The surface we are looking at belongs to an alpha hydrolase from Methanosarcinales. The binder, a nanobody, covered a patch of strands flanked by helices and loops, where hydrophobic side chains lay among charged ones and backbone groups were open to hydrogen bonding.

Here is the target: MDIFLLFSGGKDSSLSAILLEPFFDVTLVTGNFGFSDTWKFARDVASELGFPHKVLRIDGAVLETACDLAVGDGYPNRAINHIHLCALQSAAVTMPATVASAGMRSFIADGTRRDDRVPMLELPDAQRLEDTYKCVYVRPLLGYGRRAVNLLAGTHLEIAEDESEKIEKSDYEAELRAIIEERHGFGMVDEIFPRHVQSRVVRRKDYGMPANR

And here is the starting nanobody: DVQLVESGGGLVQPGGSLRLSCAASGRTFSINAMGWFRQAPGKEREFIGAIYTDSGSTYYAVSEKGRFTISRDNSKNTLYLQMNSLRPEDTAVYYCAATDKLYGRFKADDADYWGQGTLVTVSS

This is the structural model for those sequences.
């Protein structure tokens, strides 16, 4: 049974891939607007984890809208949620419907945790996504908080941490920061995205241990 | 249709290296993934690794431990397998395969096209 998992190369999406592996034939996917090649980081992490990877092209108009939202708000949350919803929609329409007995529905996933603020689809938006695009939306970490995810990720993944501007990453923030910097300067980027510690997955610690040995 | 031709096999000493090639010709636009498999005498065909042609994404069998590297030259429609630190247990016929499968891991049963194979012998 095939599933697309939105993948950034980060801790949450990497752990989500591991949790889905026993039940699905997982393909990791990264949204890209064509603004930069940041998706290559996620591709390389996917290879280290032993999963196939594909790039989902997202309409550049989505990134333009997100830029306007982030600048207008002075805060990134609406922009990130907008991009996230569009990325899920792109995944749903790109993946052909399965011939599963429950109907012709695509399986899509992300690494959203219980305690995430963004990205986070609220229940009505998640139901609308599933109904509109004939898909099943799976969030394997939605029952997991930060402490549980950190313990599990520390057990199964080698993770690097550094300041956000120093770490290469393939999440929505990378291209959003780039377009904001281009249009409004670095000062605006710094106001919207305060510096913080980021993490990236380097490799899987127990690579090759099957979930149902 | 698609034709796959492997080359580069031969005799190599333990600890040595070898690079295999697989030239693809014909209707190659329909190929979504290419991969390497091997079959030792008396054993089942074993997956080594694969590459998706659209993204260049690679992945390997969990048992490989980073000794093997897959790459592809898009301009020549040629798939490569670089094998390092070879051991006698790597002795097998190595096969190139291709599939129109769009998603998930490439398994032997998914292969639409196979090469004829090239023999690799690792021996003193």
């Amino acid at each position: 049974m095939d599933i697309f998992l939105l993948f950034s190369g980060g801790k949450d999406s990497s752990l989500s891939a591991i949790l889905l592996e026993p039940f699905f034939d997982v393909t990791l996917v990264t949204g890209n607007f064509g603004f930069s090649d940041t998706w290559k980081f996620a591709r390389d992490v996917a290879s280290e984890l032993g999963f196939p990877h594909k790039v989902l092209r997202i309409d550049g108009a989505v990134l333009e809208t997100a830029c306007d939202l982030a600048v207008g708000d002075g805060y990134p949350n609406r922009a990130i949620n907008h991009i996230h919803l569009c990325a899920l929609q792109s995944a749903a329409v790109t993946m052909p419907a399965t011939v599963a007995s429950a109907g012709m529905r695509s399986f899509i996933a992300d690494g959203t945790r219980r305690d995430d603020r963004v990205p986070m689809l609220e229940l009505p938006d998640a139901q609308r996504l599933e109904d509109t695009y004939k898909c099943v939306y799976v969030r394997p970490l939605l029952g997991y908080g930060r402490r549980a995810v950190n313990l599990l990720a520390g057990t199964h993944l080698e993770i690097a941490e550094d300041e956000s501007e120093k770490i290469e990453k393939s999440d929505y923030e990378a291209e959003l920061r780039a377009i904001i910097e281009e249009r409004h300067g670095f000062g605006m980027v710094d106001e919207i995205f305060p510096r913080h510690v980021q993490s990236r997955v380097v490799r899987r610690k127990d690579y090759g241990m099957p979930a149902n040995r | 249709d698609v034709q796959l031709v492997e080359s580069g096999g031969g005799l190599v000493q333990p600890g040595g290296s070898l690079r295999l090639s697989c030239a693809a010709s014909g209707r190659t636009f329909s190929i979504n993934a290419m991969g390497w498999f091997r079959q030792a005498p008396g054993k089942e065909r074993e997956f080594i690794g694969a590459i998706y042609t659209d993204s260049g994404s690679t992945y390997y069998a969990v048992s490989e431990k980073g000794r093997f590297t897959i790459s592809r030259d898009n301009s020549k429609n040629t798939l490569y397998l670089q094998m390092n630190s070879l051991r006698p247990e790597d002795t097998a016929v190595y096969y190139c395969a291709a599939t129109d499968k769009l998603y998930g891991r490439f398994k032997a049963d998914d292969a639409d096209y196979w090469g004829q194979g090239t023999l690799v012998t690792v021996s003193s």

Numbering runs sequentially along each chain and follows no antibody scheme. Every structure and binding effect, however plausible, was computed rather than measured. Each mutant was built on, and compared with, the best nanobody so far, which I'll call the working design.

## Mutant 1

We begin with p.Gly56Asp and p.Tyr59Glu in CDR2, plus p.Tyr103Val in CDR3. Gly56 had grazed target Arg43, Tyr59 had rested on target Gly50, Phe51 and Pro52, and Tyr103 on target Phe4, Lys54, Met95 and Pro96. As a result of these replacements, predicted affinity was lost. No reliable pose emerged. Removing two aromatic rings may have hurt, but no replacement was isolated.

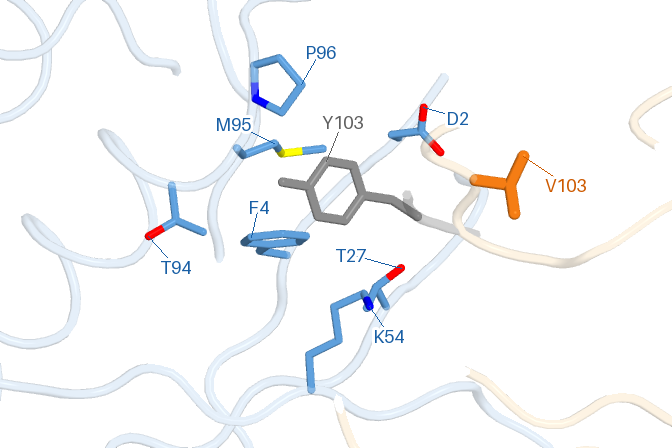
Overlay of p.Tyr103Val on the earlier pose, with the old side chain gray, the new orange, and target residues including Phe4 and Met95 blue. Each close-up shows one of several predicted models, with close polar atoms joined by dashes; a bond that most other predictions lack is treated as absent in the text.

## Mutant 2

In CDR3, p.Arg105His replaced an arginine that had formed a salt bridge with target Glu21, hydrogen-bonded to Asp25 and Gly50, and touched Phe51 and Pro52. The variant was predicted to lose affinity. Its placement was uncertain; the shorter, mostly neutral histidine probably could not keep the salt bridge.

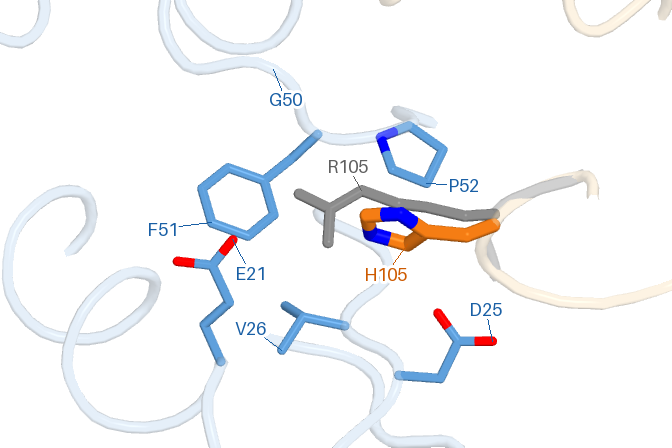
Overlay of p.Arg105His on the earlier pose, near target Glu21 and Asp25.

## Mutant 3

Next, p.Tyr103Trp enlarged the ring lying against target Phe4, Lys54, Met95 and Pro96. As a variant of the working design, it was a far stronger predicted binder, and was carried forward. The tryptophan met target Asp2, Phe4, Thr27, Thr94 and Met95. Its broader ring likely covered this partly hydrophobic patch more fully.

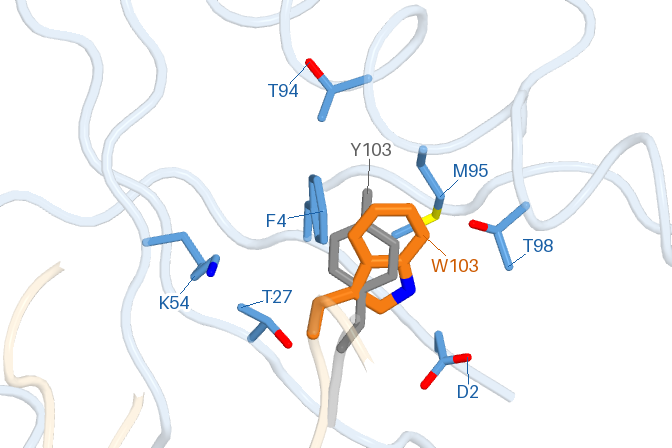
Close-up of p.Tyr103Trp with target Phe4, Thr94 and Met95.

## Mutant 4

With p.Trp103Ser, a small polar residue replaced that ring against target Phe4 and Met95. Here the replacement sharply lowered predicted binding. No dependable pose was found, presumably because serine could not span the patch.

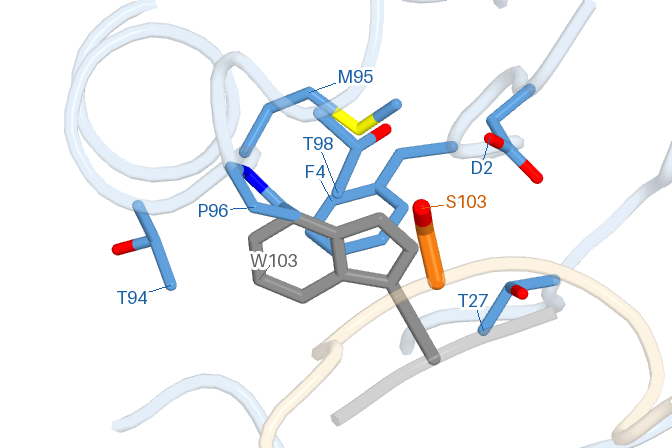
Close-up of p.Trp103Ser with target Phe4 and Met95.

## Mutant 5

This mutant combined p.Lys101Arg, p.Trp103Tyr and p.Gly104Pro in CDR3. Lys101 had paired with target Asp25, Trp103 had covered the Phe4 patch, and the Gly104 backbone had hydrogen-bonded to target Thr27. For this binder, modelled association was heavily disfavored relative to the working design. The pose was unresolved. Reverting to tyrosine probably cost something, and proline may have strained the loop.

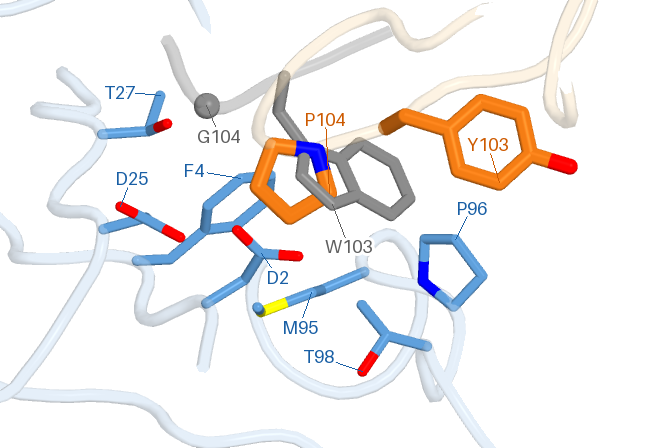
Close-up of p.Trp103Tyr and p.Gly104Pro with target Phe4 and Thr27.

## Mutant 6

Then came p.Tyr59Gln, p.Trp103Leu and p.Gly104Tyr, at residues that had contacted the target around Phe51, Phe4 and Thr27, respectively. With these, the modelled binder appeared to bind far less tightly. It could not be placed reliably. Lost aromatic surface or crowding at position 104 could each have contributed.

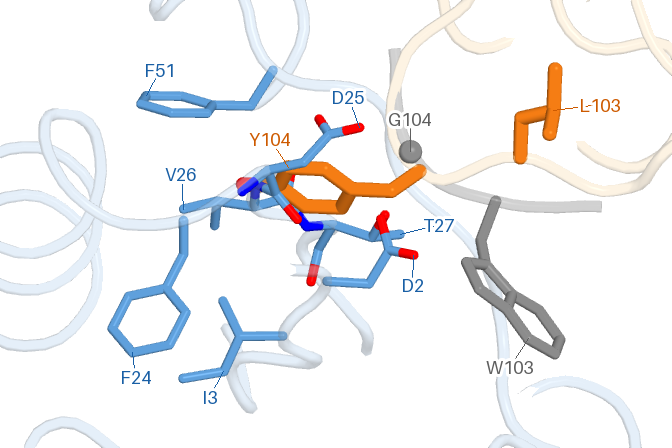
Overlay of p.Trp103Leu and p.Gly104Tyr on the earlier pose, near target Asp2, Asp25 and Thr27.

## Mutant 7

Now take p.Ser55Phe, p.Leu102Lys and p.Arg105His. Ser55 in CDR2 had hydrogen-bonded to target Arg43 and His53, and the Leu102 backbone to target Lys54, while Arg105 had engaged target Glu21, Asp25, Gly50 and Pro52. As a result of the three replacements, predicted affinity was gained, and this became the working design.

Phe55 kept the backbone bond to target Arg43 and settled against Trp39, Val55 and Arg57. Lys102 only brushed target Lys54, which Trp103 now contacted. His105 lacked the salt bridge but lay against target Asp25 and Pro52 and hydrogen-bonded to the Val26 backbone. Binder Tyr52 lost its packing, and Tyr59 lost target Gly50. The phenylalanine's new contacts may have outweighed these losses, since histidine alone had hurt an earlier design, but the credit cannot be assigned.

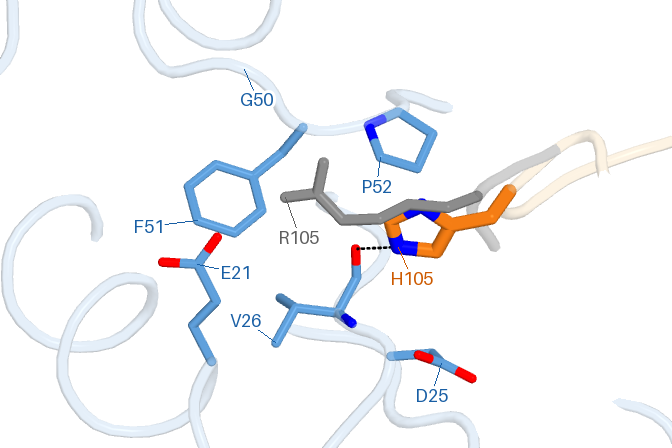
Close-up of p.Arg105His with target Glu21, Asp25, Val26 and Pro52.

## Mutant 8

The replacement p.Gly104Ala added a methyl where glycine had only skimmed target Thr27 and Pro52. The variant was expected to lose a great deal of affinity, and had no trustworthy pose. Such light contacts don't explain that; perhaps the loop needed glycine's flexibility or small size.

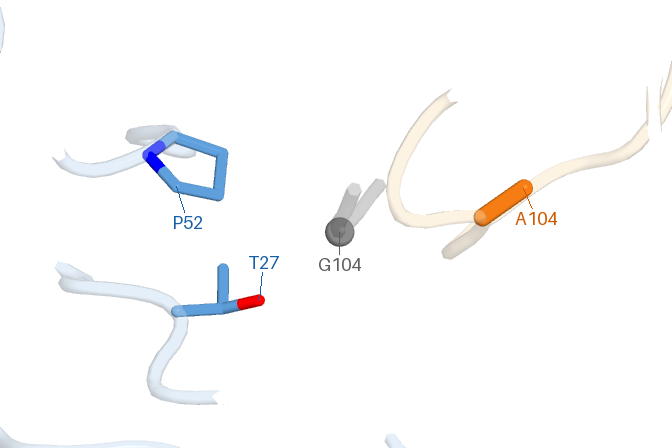
Overlay of p.Gly104Ala on the earlier pose, near target Thr27 and Pro52.

## Mutant 9

Next door, p.His105Gly removed the histidine that had met target Asp25, Val26 and Pro52. As a variant of the working design, this was a far weaker predicted binder. Its pose was uncertain, and glycine likely both gave up the packing and loosened the loop.

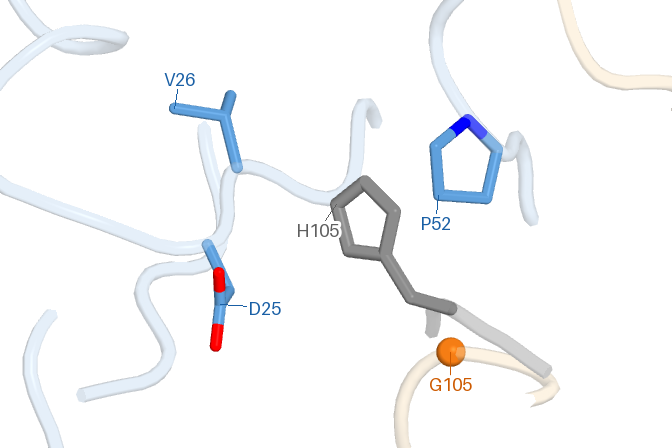
Overlay of p.His105Gly on the earlier pose, near target Asp25, Val26 and Pro52.

## Mutant 10

In p.Trp103Thr, threonine replaced a ring that by now touched target Asp2, Phe4, Lys54, Met95 and Pro96. Here the change greatly lowered computed binding. No convincing complex emerged, and threonine, like serine, was probably too small.

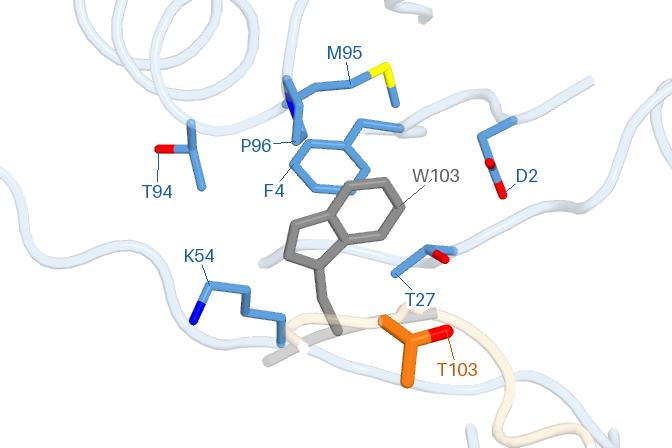
Overlay of p.Trp103Thr on the earlier pose, near target Phe4 and Met95.

## Mutant 11

With p.Gly104Glu, a charged residue replaced the glycine lightly touching target Thr27 and Pro52. For the binder carrying it, predicted association was strongly disfavored. The pose was unsettled. Since alanine had also hurt, the trouble may have been having any side chain there.

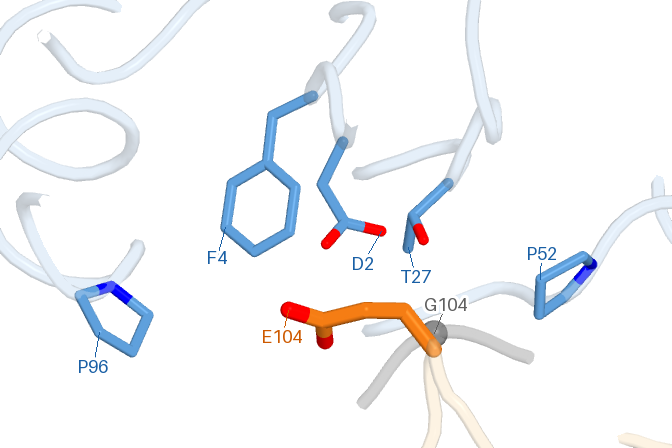
Overlay of p.Gly104Glu on the earlier pose, near target Asp2, Thr27 and Pro52.

## Mutant 12

Together, p.Phe55Val, p.Trp103Val and p.His105Lys replaced the rings lying on target Trp39, Phe4 and Pro52, respectively. With these, the binder appeared in the prediction to bind much less tightly. No reliable placement was found. Lost ring packing was a plausible cause, though each position's share is unknown.

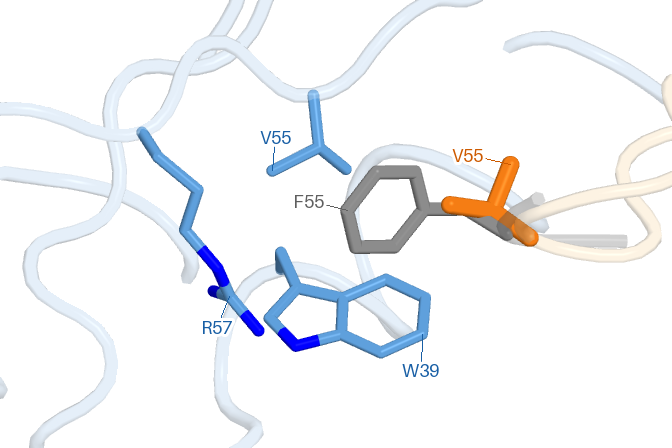
Overlay of p.Phe55Val on the earlier pose, near target Trp39, Val55 and Arg57.

## Mutant 13

In CDR2, p.Ser57Trp replaced a serine that had nestled against target Arg43 and His53, hydrogen-bonding to the latter's backbone. As a result, much predicted affinity was lost. The complex was poorly defined; tryptophan probably did not fit this close, polar contact.

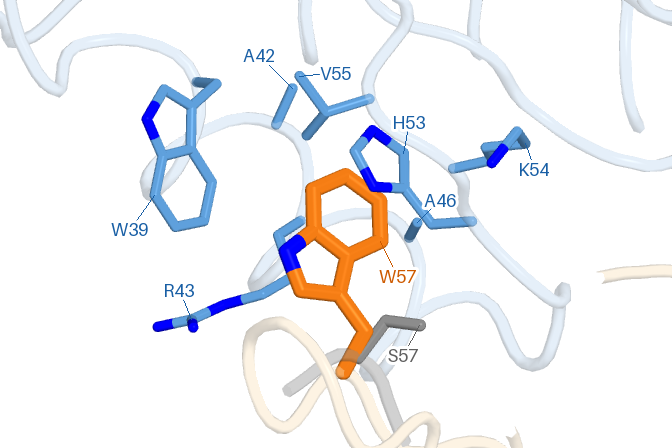
Overlay of p.Ser57Trp on the earlier pose, near target Arg43 and His53.

## Mutant 14

On its own, p.Trp103Tyr restored the starting residue where tryptophan had covered target Asp2, Phe4, Lys54, Met95 and Pro96. The variant was predicted to lose affinity by a wide margin. Tyrosine touched only target Phe4, suggesting that the ring's size mattered beyond its being aromatic.

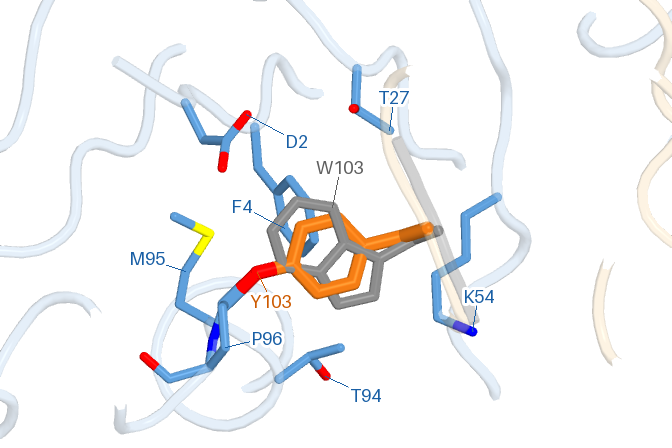
Close-up of p.Trp103Tyr with target Phe4, Met95 and Pro96.

## Mutant 15

In CDR3, p.Lys107Arg exchanged a lysine that had formed a salt bridge with target Asp25. As a variant of the working design, it was a weaker predicted binder. Arginine kept the bridge, so the contacts leave this result unexplained.

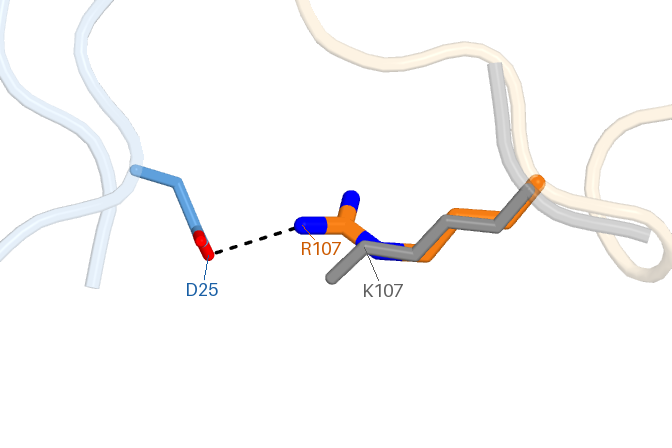
Close-up of p.Lys107Arg with target Asp25.

## Mutant 16

In CDR2, p.Thr58Ser trimmed a methyl from a residue that had hydrogen-bonded to target Ser47 through both backbone and side chain. Here the replacement steeply lowered predicted binding. Of those bonds, only the backbone one survived, and Trp103 lost target Asp2, although binder Tyr52 regained its packing and Lys102 bonded to target Lys54. The methyl may have held the hydroxyl in position.

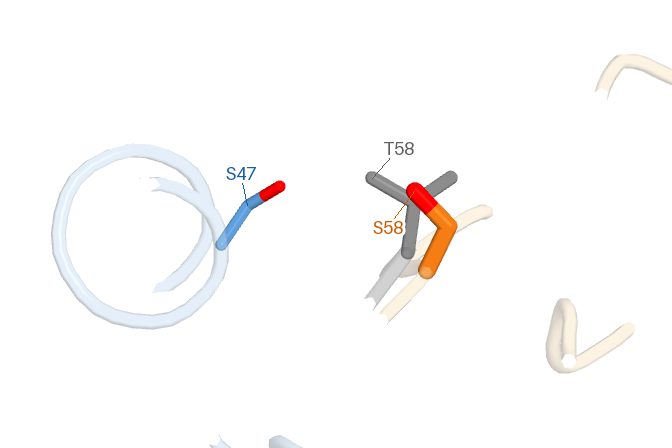
Close-up of p.Thr58Ser with target Ser47.

## Mutant 17

The replacement p.Gly56Pro stiffened CDR2 where glycine had grazed target Arg43. For the binder carrying it, computed association was disfavored relative to the working design. The proline's backbone hydrogen-bonded to target Arg43, but Phe55 lost its own bond there and Ser57 no longer packed against target His53, suggesting a shifted loop.

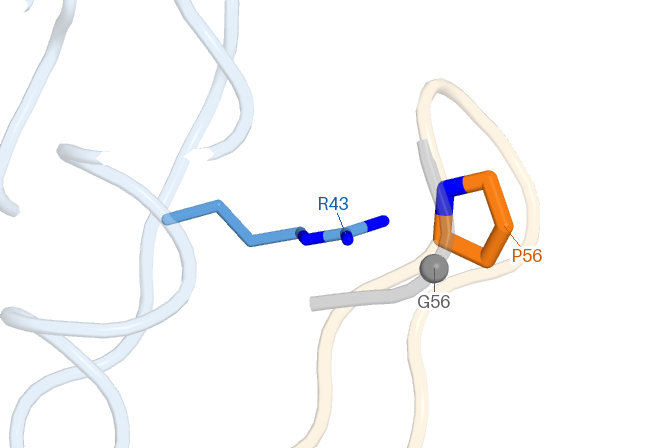
Close-up of p.Gly56Pro with target Arg43.

## What the predictions favored

The best design was mutant 7, carrying p.Ser55Phe, p.Leu102Lys, p.Tyr103Trp and p.Arg105His. It was predicted to bind far better than the start, with moderate confidence in its interface.

Here is its sequence: DVQLVESGGGLVQPGGSLRLSCAASGRTFSINAMGWFRQAPGKEREFIGAIYTDFGSTYYAVSEKGRFTISRDNSKNTLYLQMNSLRPEDTAVYYCAATDKKWGHFKADDADYWGQGTLVTVSS

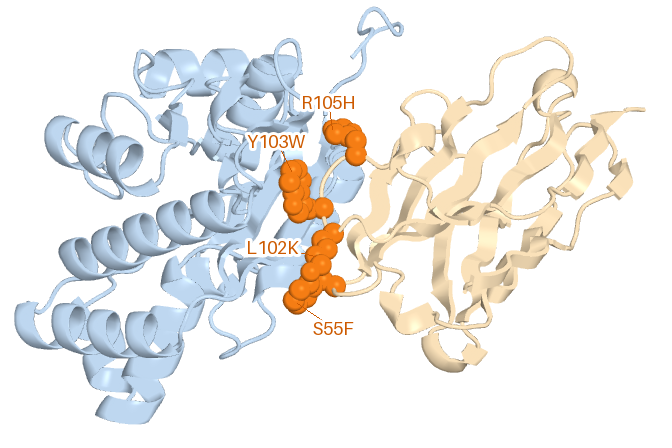
The final complex, with the target pale blue, the binder pale orange and side chains differing from the start as orange spheres.

So what did this target want? Most clearly, the predictions favored tryptophan at binder position 103, spread over target Phe4 and Met95, with glycine beside it at 104. In CDR2 they favored a small serine at 57 against target His53, and threonine at 58 for target Ser47. Near target Asp25, lysine beat arginine at 107 and histidine beat glycine at 105, though histidine was never shown to beat the original arginine.

Phenylalanine at 55, against target Trp39, was supported only in combination. Binder Tyr59 on target Phe51 and Pro52, and framework Lys65 paired with target Asp206, completed the interface without being tested singly. On these predictions, you should avoid shrinking 103, adding a side chain at 104, putting bulk at 57 or proline at 56, and assuming that a conservative replacement is harmless.